Substitutions in a nanobody against a heme-binding protein

The target is a heme-binding protein from Pseudomonadota, or possibly one domain of it: MTISVVDDGGHLLGMVRLDGAAPISAHISPAKAHTAALGQRESKGYEDTINQGRTAFLSVPSLEGMLEGGVPIVVDGQVVGAVGVSGVKSSEDVEIARAGIAALQA

The starting nanobody, numbered sequentially along its chain: QVQLVESGGGLVQAGGSLRLSCAASGSVSNIVLMGWYRQAPGKQREVVATSINSGYTYYADSVKGRFTISRDNDKNTVDLQMNNLKPEDTADYYCRAYQLPGYLYFNSYWGQGTQVTVSS

The predicted pose of the binder on its target:
């Protein structure tokens, strides 16, 4: 799997690609993080909206990772960045992202 | 590591102004938030104002319209202009920097604080 961290503007701060991660996960992971940061919400919300029929969202420029697995990092009510995970089931991608964010808040 | 040094605190009469300044040094890359927090005697530390990388600012309701945060990302400084000070603003003021070094660990740094006393 690949894990990406971005700032609140969606700019990549760092990426970890684990051994055996599919090459596409290195593109999907930062895209999910970017979408979560700019949208100030979990990227799953956009996936759900598209899947529920609002396909006009596919035309939004610069939001390519509208897939479950991006989670914003919130400090004192502000989104300061986001984490994106790709390479396992999308619900597990989110759980990995949330576990990482919980460790950040210690 | 990041070191934070605050300055600008002191004693001022109600209605007066102070400017707090905080400089970050050391390993300052990937700081995503800088801000000011305060703690009055016997109370918990509370957020006063923050600035994030996009330039968005947050203010506590109790200071909106009186305090202005400004951040210089090139110098890694954050200042707090405090106008129309009230006795309720009396506290130790702390600078904070929140750093995301690009993996799932982060660092939150605090200064040692600067005392602000507002006399009635």
């Amino acid at each position: 799997m690949t894990i990406s961290v971005v700032d609140d503007g969606g700019h990549l701060l760092g990426m970890v690609r684990l051994d055996g991660a599919a090459p596409i996960s290195a593109h999907i992971s930062p895209a999910k993080a970017h979408t979560a940061a700019l949208g100030q919400r979990e990227s799953k919300g956009y996936e759900d909206t598209i899947n529920q029929g609002r396909t006009a969202f596919l035309s939004v420029p610069s939001l390519e990772g509208m897939l479950e697995g991006g989670v914003p990092i919130v400090v004192d009510g502000q989104v300061v960045g986001a984490v994106g995970v790709s390479g396992v089931k999308s619900s597990e991608d989110v759980e990995i992202a949330r576990a990482g964010i919980a460790a950040l808040q210690a | 590591q990041v070191q934070l040094v605050e300055s600008g605190g002191g004693l001022v009469q109600a209605g007066g102004s102070l400017r707090l300044s905080c400089a970050a040094s050391g390993s300052v890359s990937n700081i995503v938030l800088m801000g000011w927090y305060r703690q009055a005697p016997g109370k918990q530390r509370e957020v006063v104002a923050t600035s994030i990388n996009s330039g968005y600012t947050y203010y506590a309701d109790s200071v909106k319209g009186r305090f202005t945060i400004s951040r210089d990302n090139d110098k890694n400084t954050v200042d707090l202009q405090m106008n129309n000070l009230k006795p309720e603003d009396t506290a130790d003021y702390y600078c904070r920097a929140y750093q995301l070094p690009g993996y799932l660990y982060f660092n939150s740094y605090w200064g040692q604080g600067t005392q602000v006393t507002v006399s009635s």

Nothing here is measured; all structures and outcomes are computed predictions.

If the binder is given leucine in place of Asn30 and aspartate in place of Val32, it is predicted to bind far worse. In the starting sequence, our working design, these CDR1 residues rest against the target's Leu13 and Val80, respectively. The variant cannot be placed reliably. A charge against Val80 is a plausible cause, but the substitutions are not tested separately.

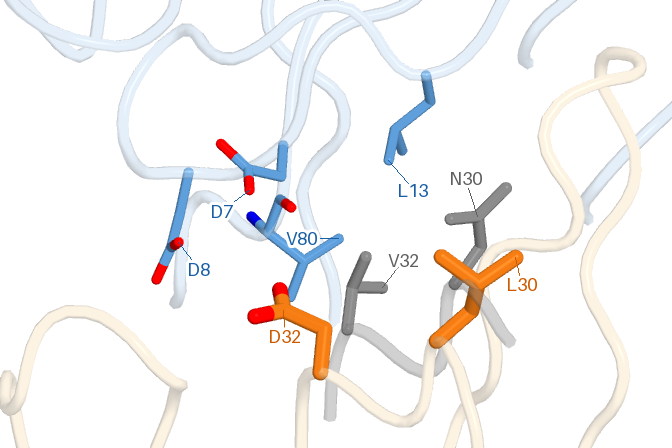
Leucine at 30 and aspartate at 32 near the target's Asp7, Asp8, Leu13 and Val80, with old side chains gray, new ones orange and target residues blue. The close-ups each come from a single predicted structure, whose polar contacts are dashed; some don't hold up in repeat predictions, and the text doesn't count them.

With tyrosine in place of Gly102, in CDR3, predicted binding is about as strong as in the working design. The glycine only grazes the target's Val5 and Leu13 to Met15, and the tyrosine makes no lasting contact, so the ring seems to add nothing.

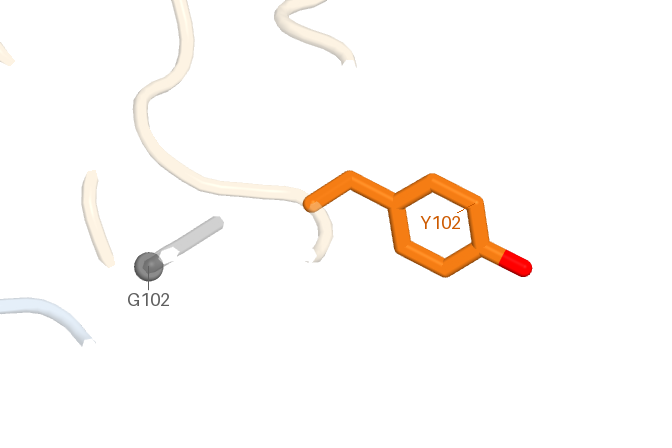
Tyrosine at 102, with the old binder overlaid on the new pose and no target residue close enough to draw.

The model suggests that aspartate in place of Ser54, together with histidine in place of Gly102, greatly loosens binding. Ser54, in CDR2, hydrogen-bonds to the target's Asp8. No dependable pose emerges, but setting one carboxylate beside another could explain the loss.

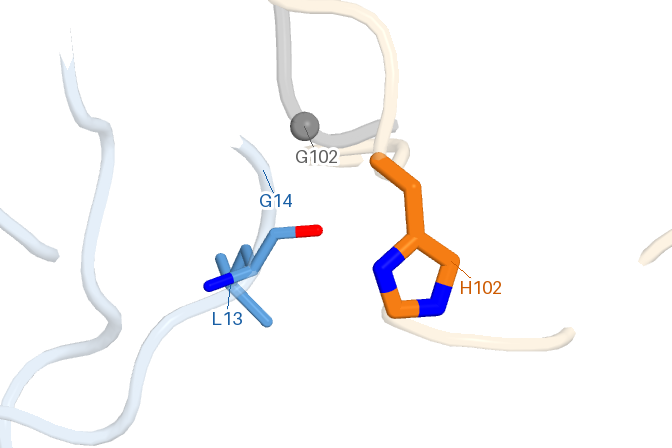
Histidine at 102 with the target's Leu13 and Gly14.

The complex bearing glutamate in place of Leu100 is expected to be far looser than the working design's. This CDR3 leucine lies against the target's Leu13 and Ile73, and the variant finds no convincing fit. Burying a charge among such greasy side chains probably costs it the water it needs and offers no partner in return.

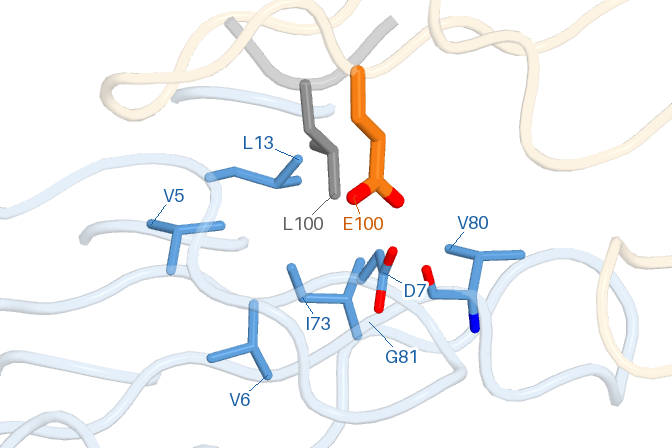
Glutamate at 100 with the target's Val5, Leu13, Ile73 and Val80.

The variant with arginine in place of Gly102 and histidine in place of Tyr103 is predicted to bind worse than the working design. Both original residues only brush the target, Tyr103 at Val16, and the variant's position is uncertain. Such light contacts do not explain the drop.

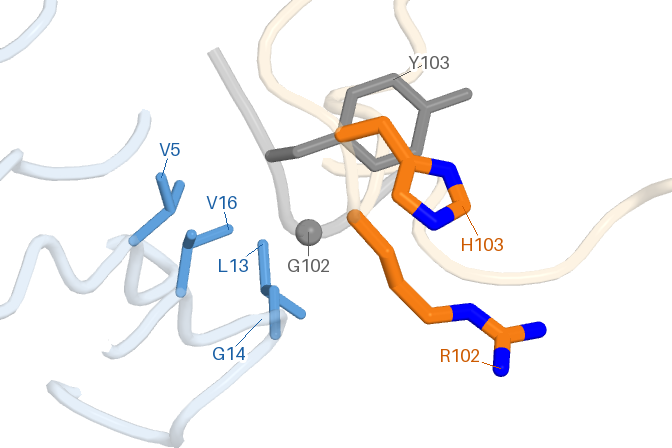
Arginine at 102 and histidine at 103 with the target's Val5, Leu13, Gly14 and Val16.

Given serine in place of Asn53 and arginine in place of Leu100, the binder is expected to bind worse. Asn53, in CDR2, hydrogen-bonds to the target's Asp7 and, through backbone, to Asp8. With no trustworthy pose, either substitution could be responsible, though the result fits the idea that the patch under Leu100 dislikes charge of either sign.

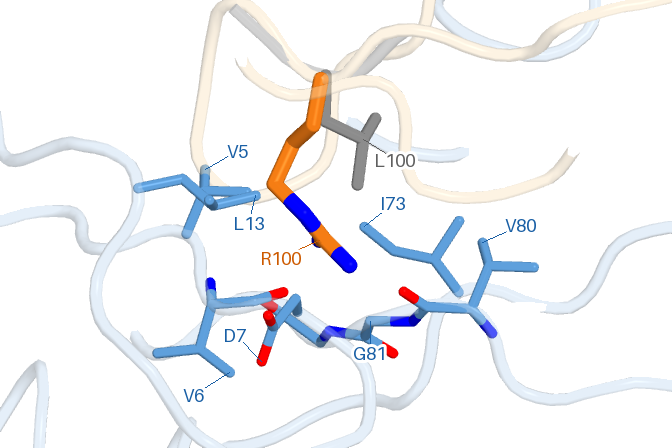
Arginine at 100, overlaid on the earlier pose, with the target's Val5, Leu13 and Ile73.

In the variant with arginine in place of Gly55 and glutamate in place of Leu100, predicted binding is much weaker, and the pose is unresolved. Gly55 has no steady contact to lose. Glutamate at 100 causes a large drop by itself, so this trial says little about the arginine.

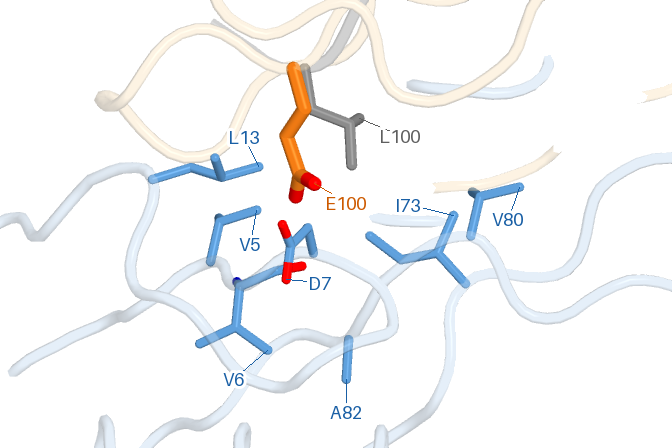
Glutamate at 100, overlaid on the earlier pose, with the target's Leu13, Ile73 and Val80.

The modeled complex suggests that tyrosine in place of Leu100 leaves binding essentially unchanged. The ring keeps the contact with the target's Leu13 and trades Ile73 for Val5. This patch apparently accepts different shapes, provided they are largely nonpolar.

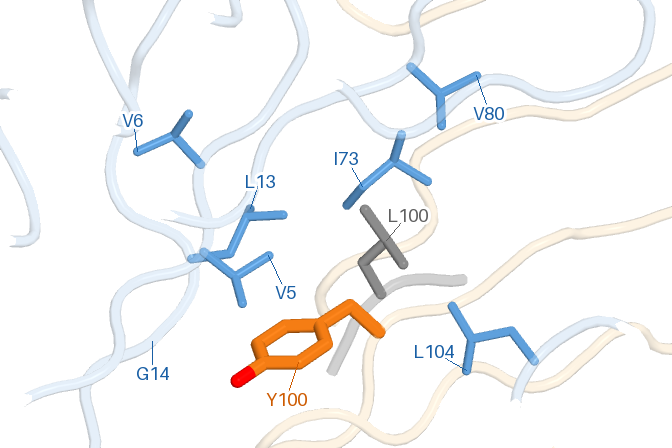
Tyrosine at 100 with the target's Val5, Leu13 and Ile73.

With lysine in place of Tyr98 and tryptophan in place of Phe106, the complex is predicted to be far looser. In CDR3, Tyr98 covers the target's Val75 and Val80, while Phe106 meets the target's Leu104 and Gln105. The variant has no settled pose. Charge against the valines, crowding by the larger ring, or both may be at work.

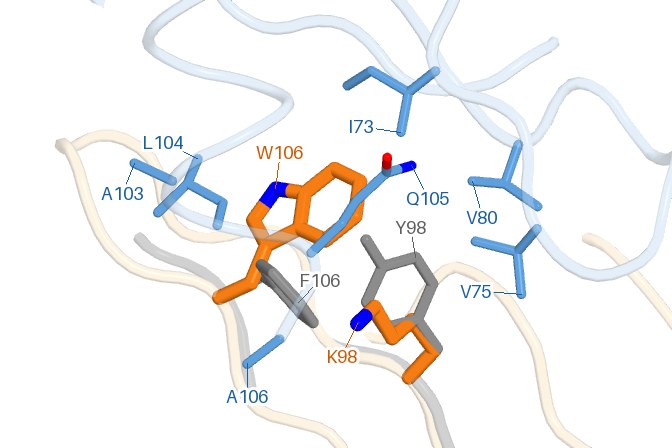
Lysine at 98 and tryptophan at 106 with the target's Val75, Val80, Leu104 and Gln105.

Relative to the working design, a binder with tyrosine in place of Thr50 and leucine in place of Phe106 is expected to bind far worse. Thr50, in CDR2, hydrogen-bonds to the target's Gln78, and a bulky ring may not fit there. That remains a guess, since two residues change and the variant cannot be located with confidence.

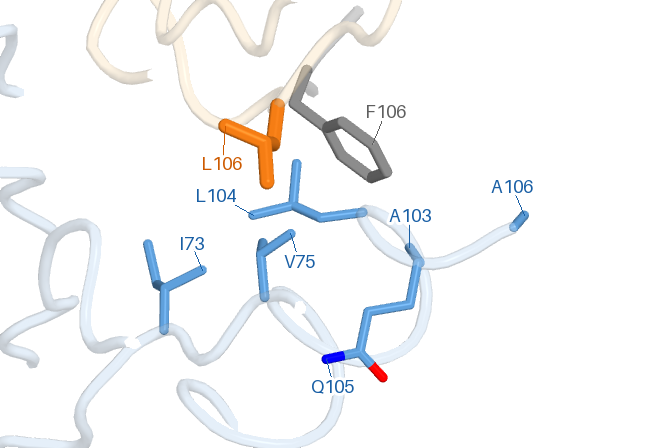
Leucine at 106, overlaid on the earlier pose, with the target's Val75, Leu104 and Gln105.

If the binder has phenylalanine in place of its own Leu104, it is predicted to bind no differently. This CDR3 leucine makes only glancing contact, whereas the ring reaches the target's Ile3 and Gly100. New contacts do not guarantee a predicted gain.

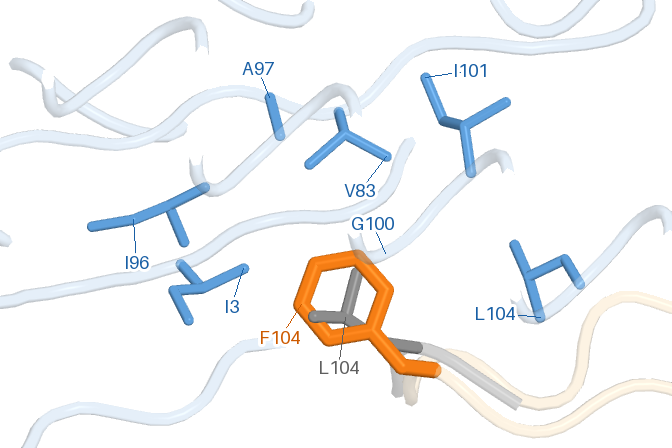
Phenylalanine at binder position 104 with the target's Ile3, Val83 and Gly100.

With threonine in place of Ile52, in CDR2, predicted binding is stronger than in the working design. Isoleucine merely leans on the target's Asp8; threonine also hydrogen-bonds to it and touches Gln78. A hydroxyl plausibly suits this acidic loop better than bare hydrocarbon. Elsewhere, the binder's Tyr98 gains a hydrogen bond to the target's Asp76, while its Arg96 loses a salt bridge to the same residue. This variant becomes the working design.

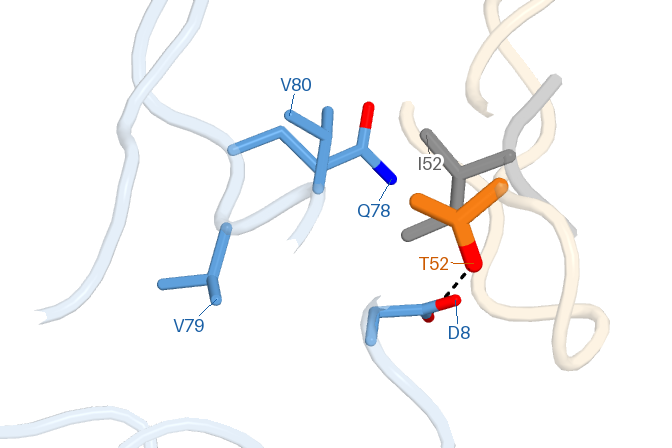
Threonine at 52 with the target's Asp8 and Gln78.

The model suggests that phenylalanine in place of Val32, with leucine in place of Tyr56, loosens binding greatly. Val32 sits on the target's Val80, and Tyr56 makes a backbone hydrogen bond to Gln78. No clear pose survives. Position 32 may lack room for a ring, though the leucine could also matter.

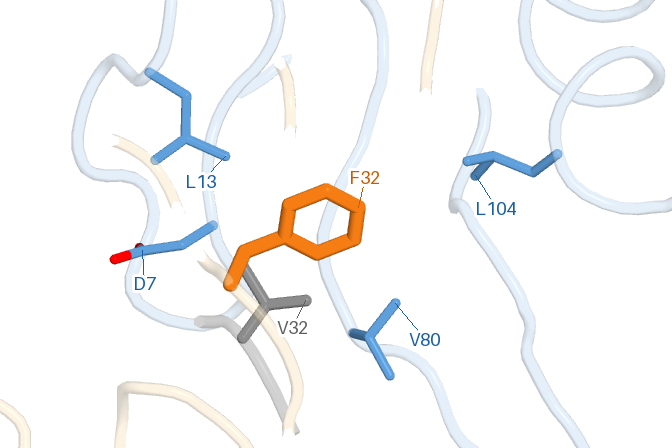
Phenylalanine at 32 with the target's Asp7, Leu13 and Val80.

The complex with threonine in place of Ser54 and isoleucine in place of Leu100 is expected to be about as tight as the working design's. Threonine preserves the hydrogen bonds to the target's Asp8. Isoleucine still meets the target's Val5 and Leu13, though no longer Ile73 or Leu104. Each keeps its predecessor's chemistry, which may be why little changes.

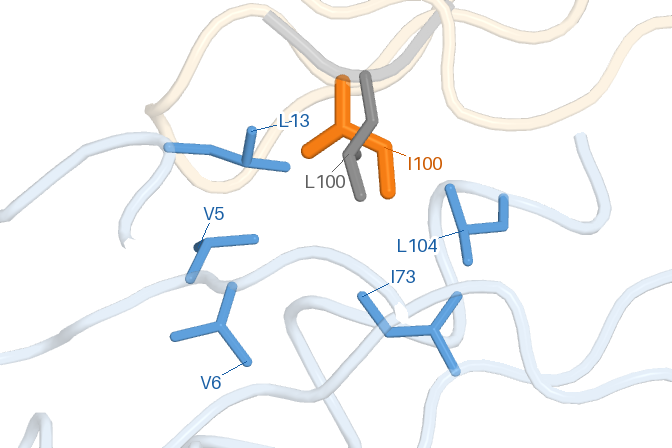
Isoleucine at 100 with the target's Val5, Leu13, Ile73 and Leu104.

The variant with arginine in place of Asn53 and glycine in place of Tyr58 is predicted to bind better than the working design. Arginine exchanges the asparagine's hydrogen bonds for packing and a salt bridge with the target's Asp7, while position 58 only skims Gln78 before and after. The binder's Ser54 also gains a hydrogen bond to the backbone of the target's Gly9. A positive charge plausibly suits this acidic loop, but neither substitution can be credited alone. Both join Thr52 in the working design.

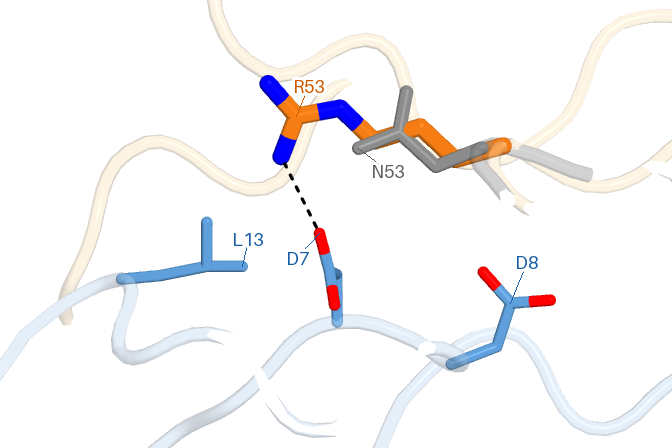
Arginine at 53 with the target's Asp7, Asp8 and Leu13.

Given leucine in place of Gly102 and phenylalanine in place of its Leu104, the binder is expected to bind worse. In the working design, the binder's Leu104 now nestles against the target's Ile3, Val5 and Val83. Phenylalanine keeps Val5 but shifts to Gly14, Met15 and Val16, while the new leucine hardly reaches the target. Each position tolerated a ring earlier, so the combination, or the altered background, may displace the loop.

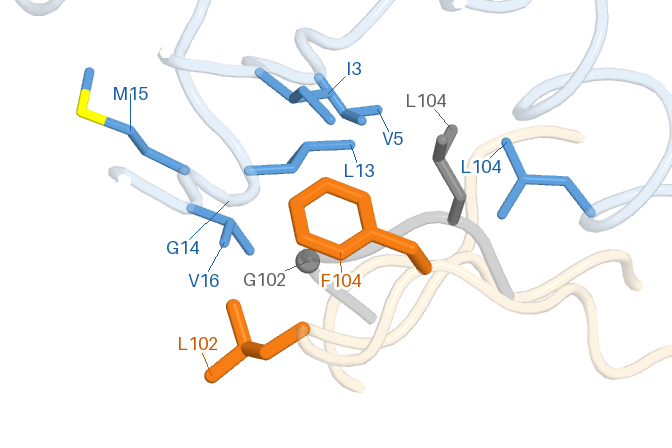
Leucine at 102 and phenylalanine at 104 with the target's Ile3, Val5, Gly14, Met15 and Val16.

In the variant with glutamate in place of Val32 and lysine in place of Arg53, predicted binding is weaker. Lysine keeps the salt bridge to the target's Asp7, though not the packing. Glutamate gives up the contact with Val80 and lands near Asp7 and Asp8, making repulsion between like charges the likelier cause.

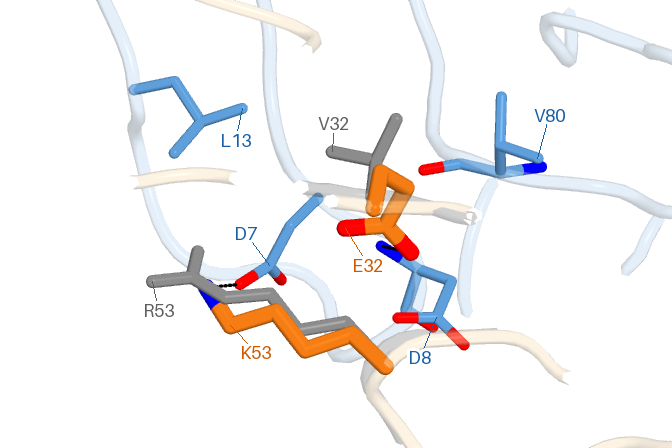
Glutamate at 32 and lysine at 53 with the target's Asp7, Asp8 and Val80.

The modeled complex suggests that tyrosine in place of Leu33, with methionine in place of Phe106, makes little difference to binding. In CDR1, the tyrosine retains the leucine's contacts with the target's Val75 and Val80, leaves Gln78 and hydrogen-bonds to Asp76. The binder's Tyr98 loses its own bond to Asp76, perhaps canceling the benefit. Methionine, like phenylalanine, covers the target's Val75 and Leu104.

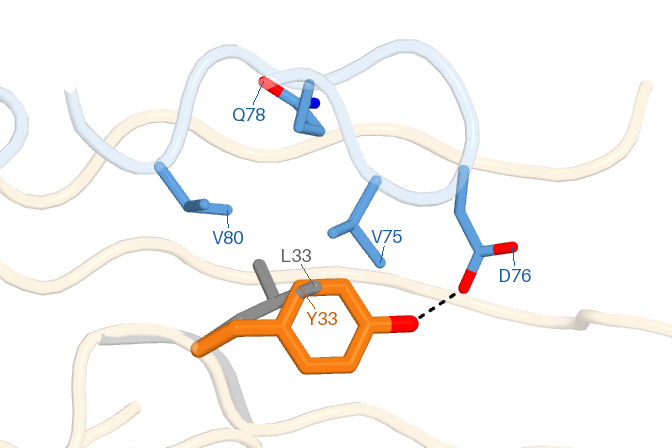
Tyrosine at 33 with the target's Val75, Asp76, Gln78 and Val80.

The complex bearing glutamine in place of Arg53 and leucine in place of Phe106 is predicted to be about as tight as the working design's. Glutamine loses the salt bridge and only grazes the target's Asp7 and Asp8; leucine keeps the target's Leu104 but loses Val75. The salt bridge therefore looks dispensable here, and leucine's acceptance at 106 casts more suspicion on the earlier tyrosine at 50.

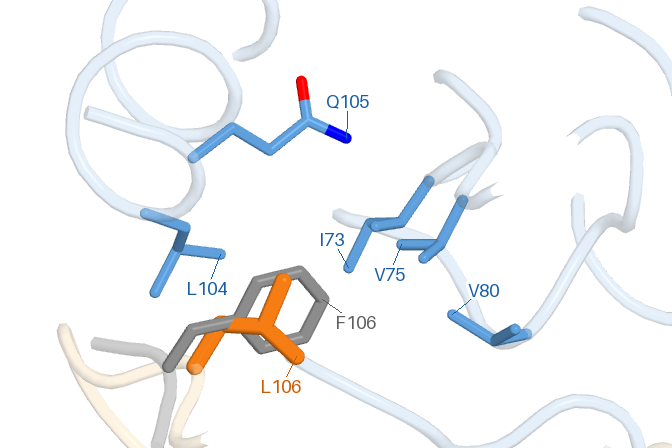
Leucine at 106 with the target's Ile73, Val75 and Leu104.

The best design overall carries threonine in place of Ile52, arginine in place of Asn53 and glycine in place of Tyr58. It is predicted to bind far better than the start, with moderate confidence in its interface: QVQLVESGGGLVQAGGSLRLSCAASGSVSNIVLMGWYRQAPGKQREVVATSTRSGYTGYADSVKGRFTISRDNDKNTVDLQMNNLKPEDTADYYCRAYQLPGYLYFNSYWGQGTQVTVSS

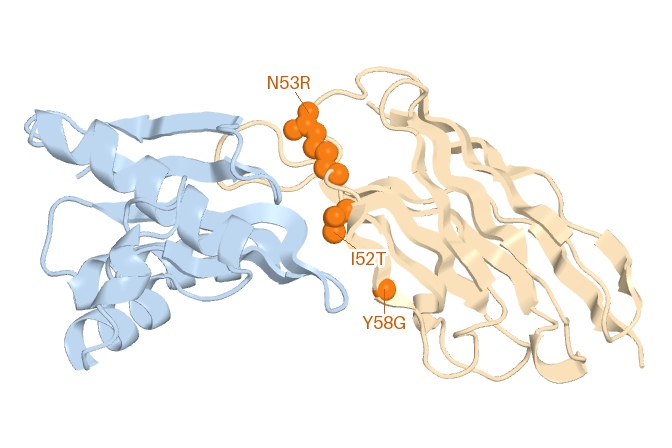
The final complex, target pale blue and binder pale orange, with side chains that differ from the start as orange spheres.

The predictions favor a binder that covers the target's nonpolar strands with uncharged, largely hydrophobic side chains. On the binder, Val32, Leu33 and Tyr98 cover the target's Val75 and Val80; Leu100 and Leu104 cover its Ile3, Val5, Leu13 and Val83; and Phe106 reaches its Val75 and Leu104. Positions 100 and 106 allow some variety of nonpolar shape, while position 32 appears best left as valine.

At the polar edges, the predictions favor hydrogen-bond donors: small hydroxyl residues at binder positions 52 and 54 for the target's Asp8, Thr50 for Gln78, and Tyr37 and Tyr98 for Asp76. Arginine at 53 pairs with Asp7, although a variant with glutamine does about as well. The clearest thing to avoid is charge at position 100. Paired substitutions also argue, less directly, against acids at 32 or 54, lysine at 98, and rings at 32 or 50.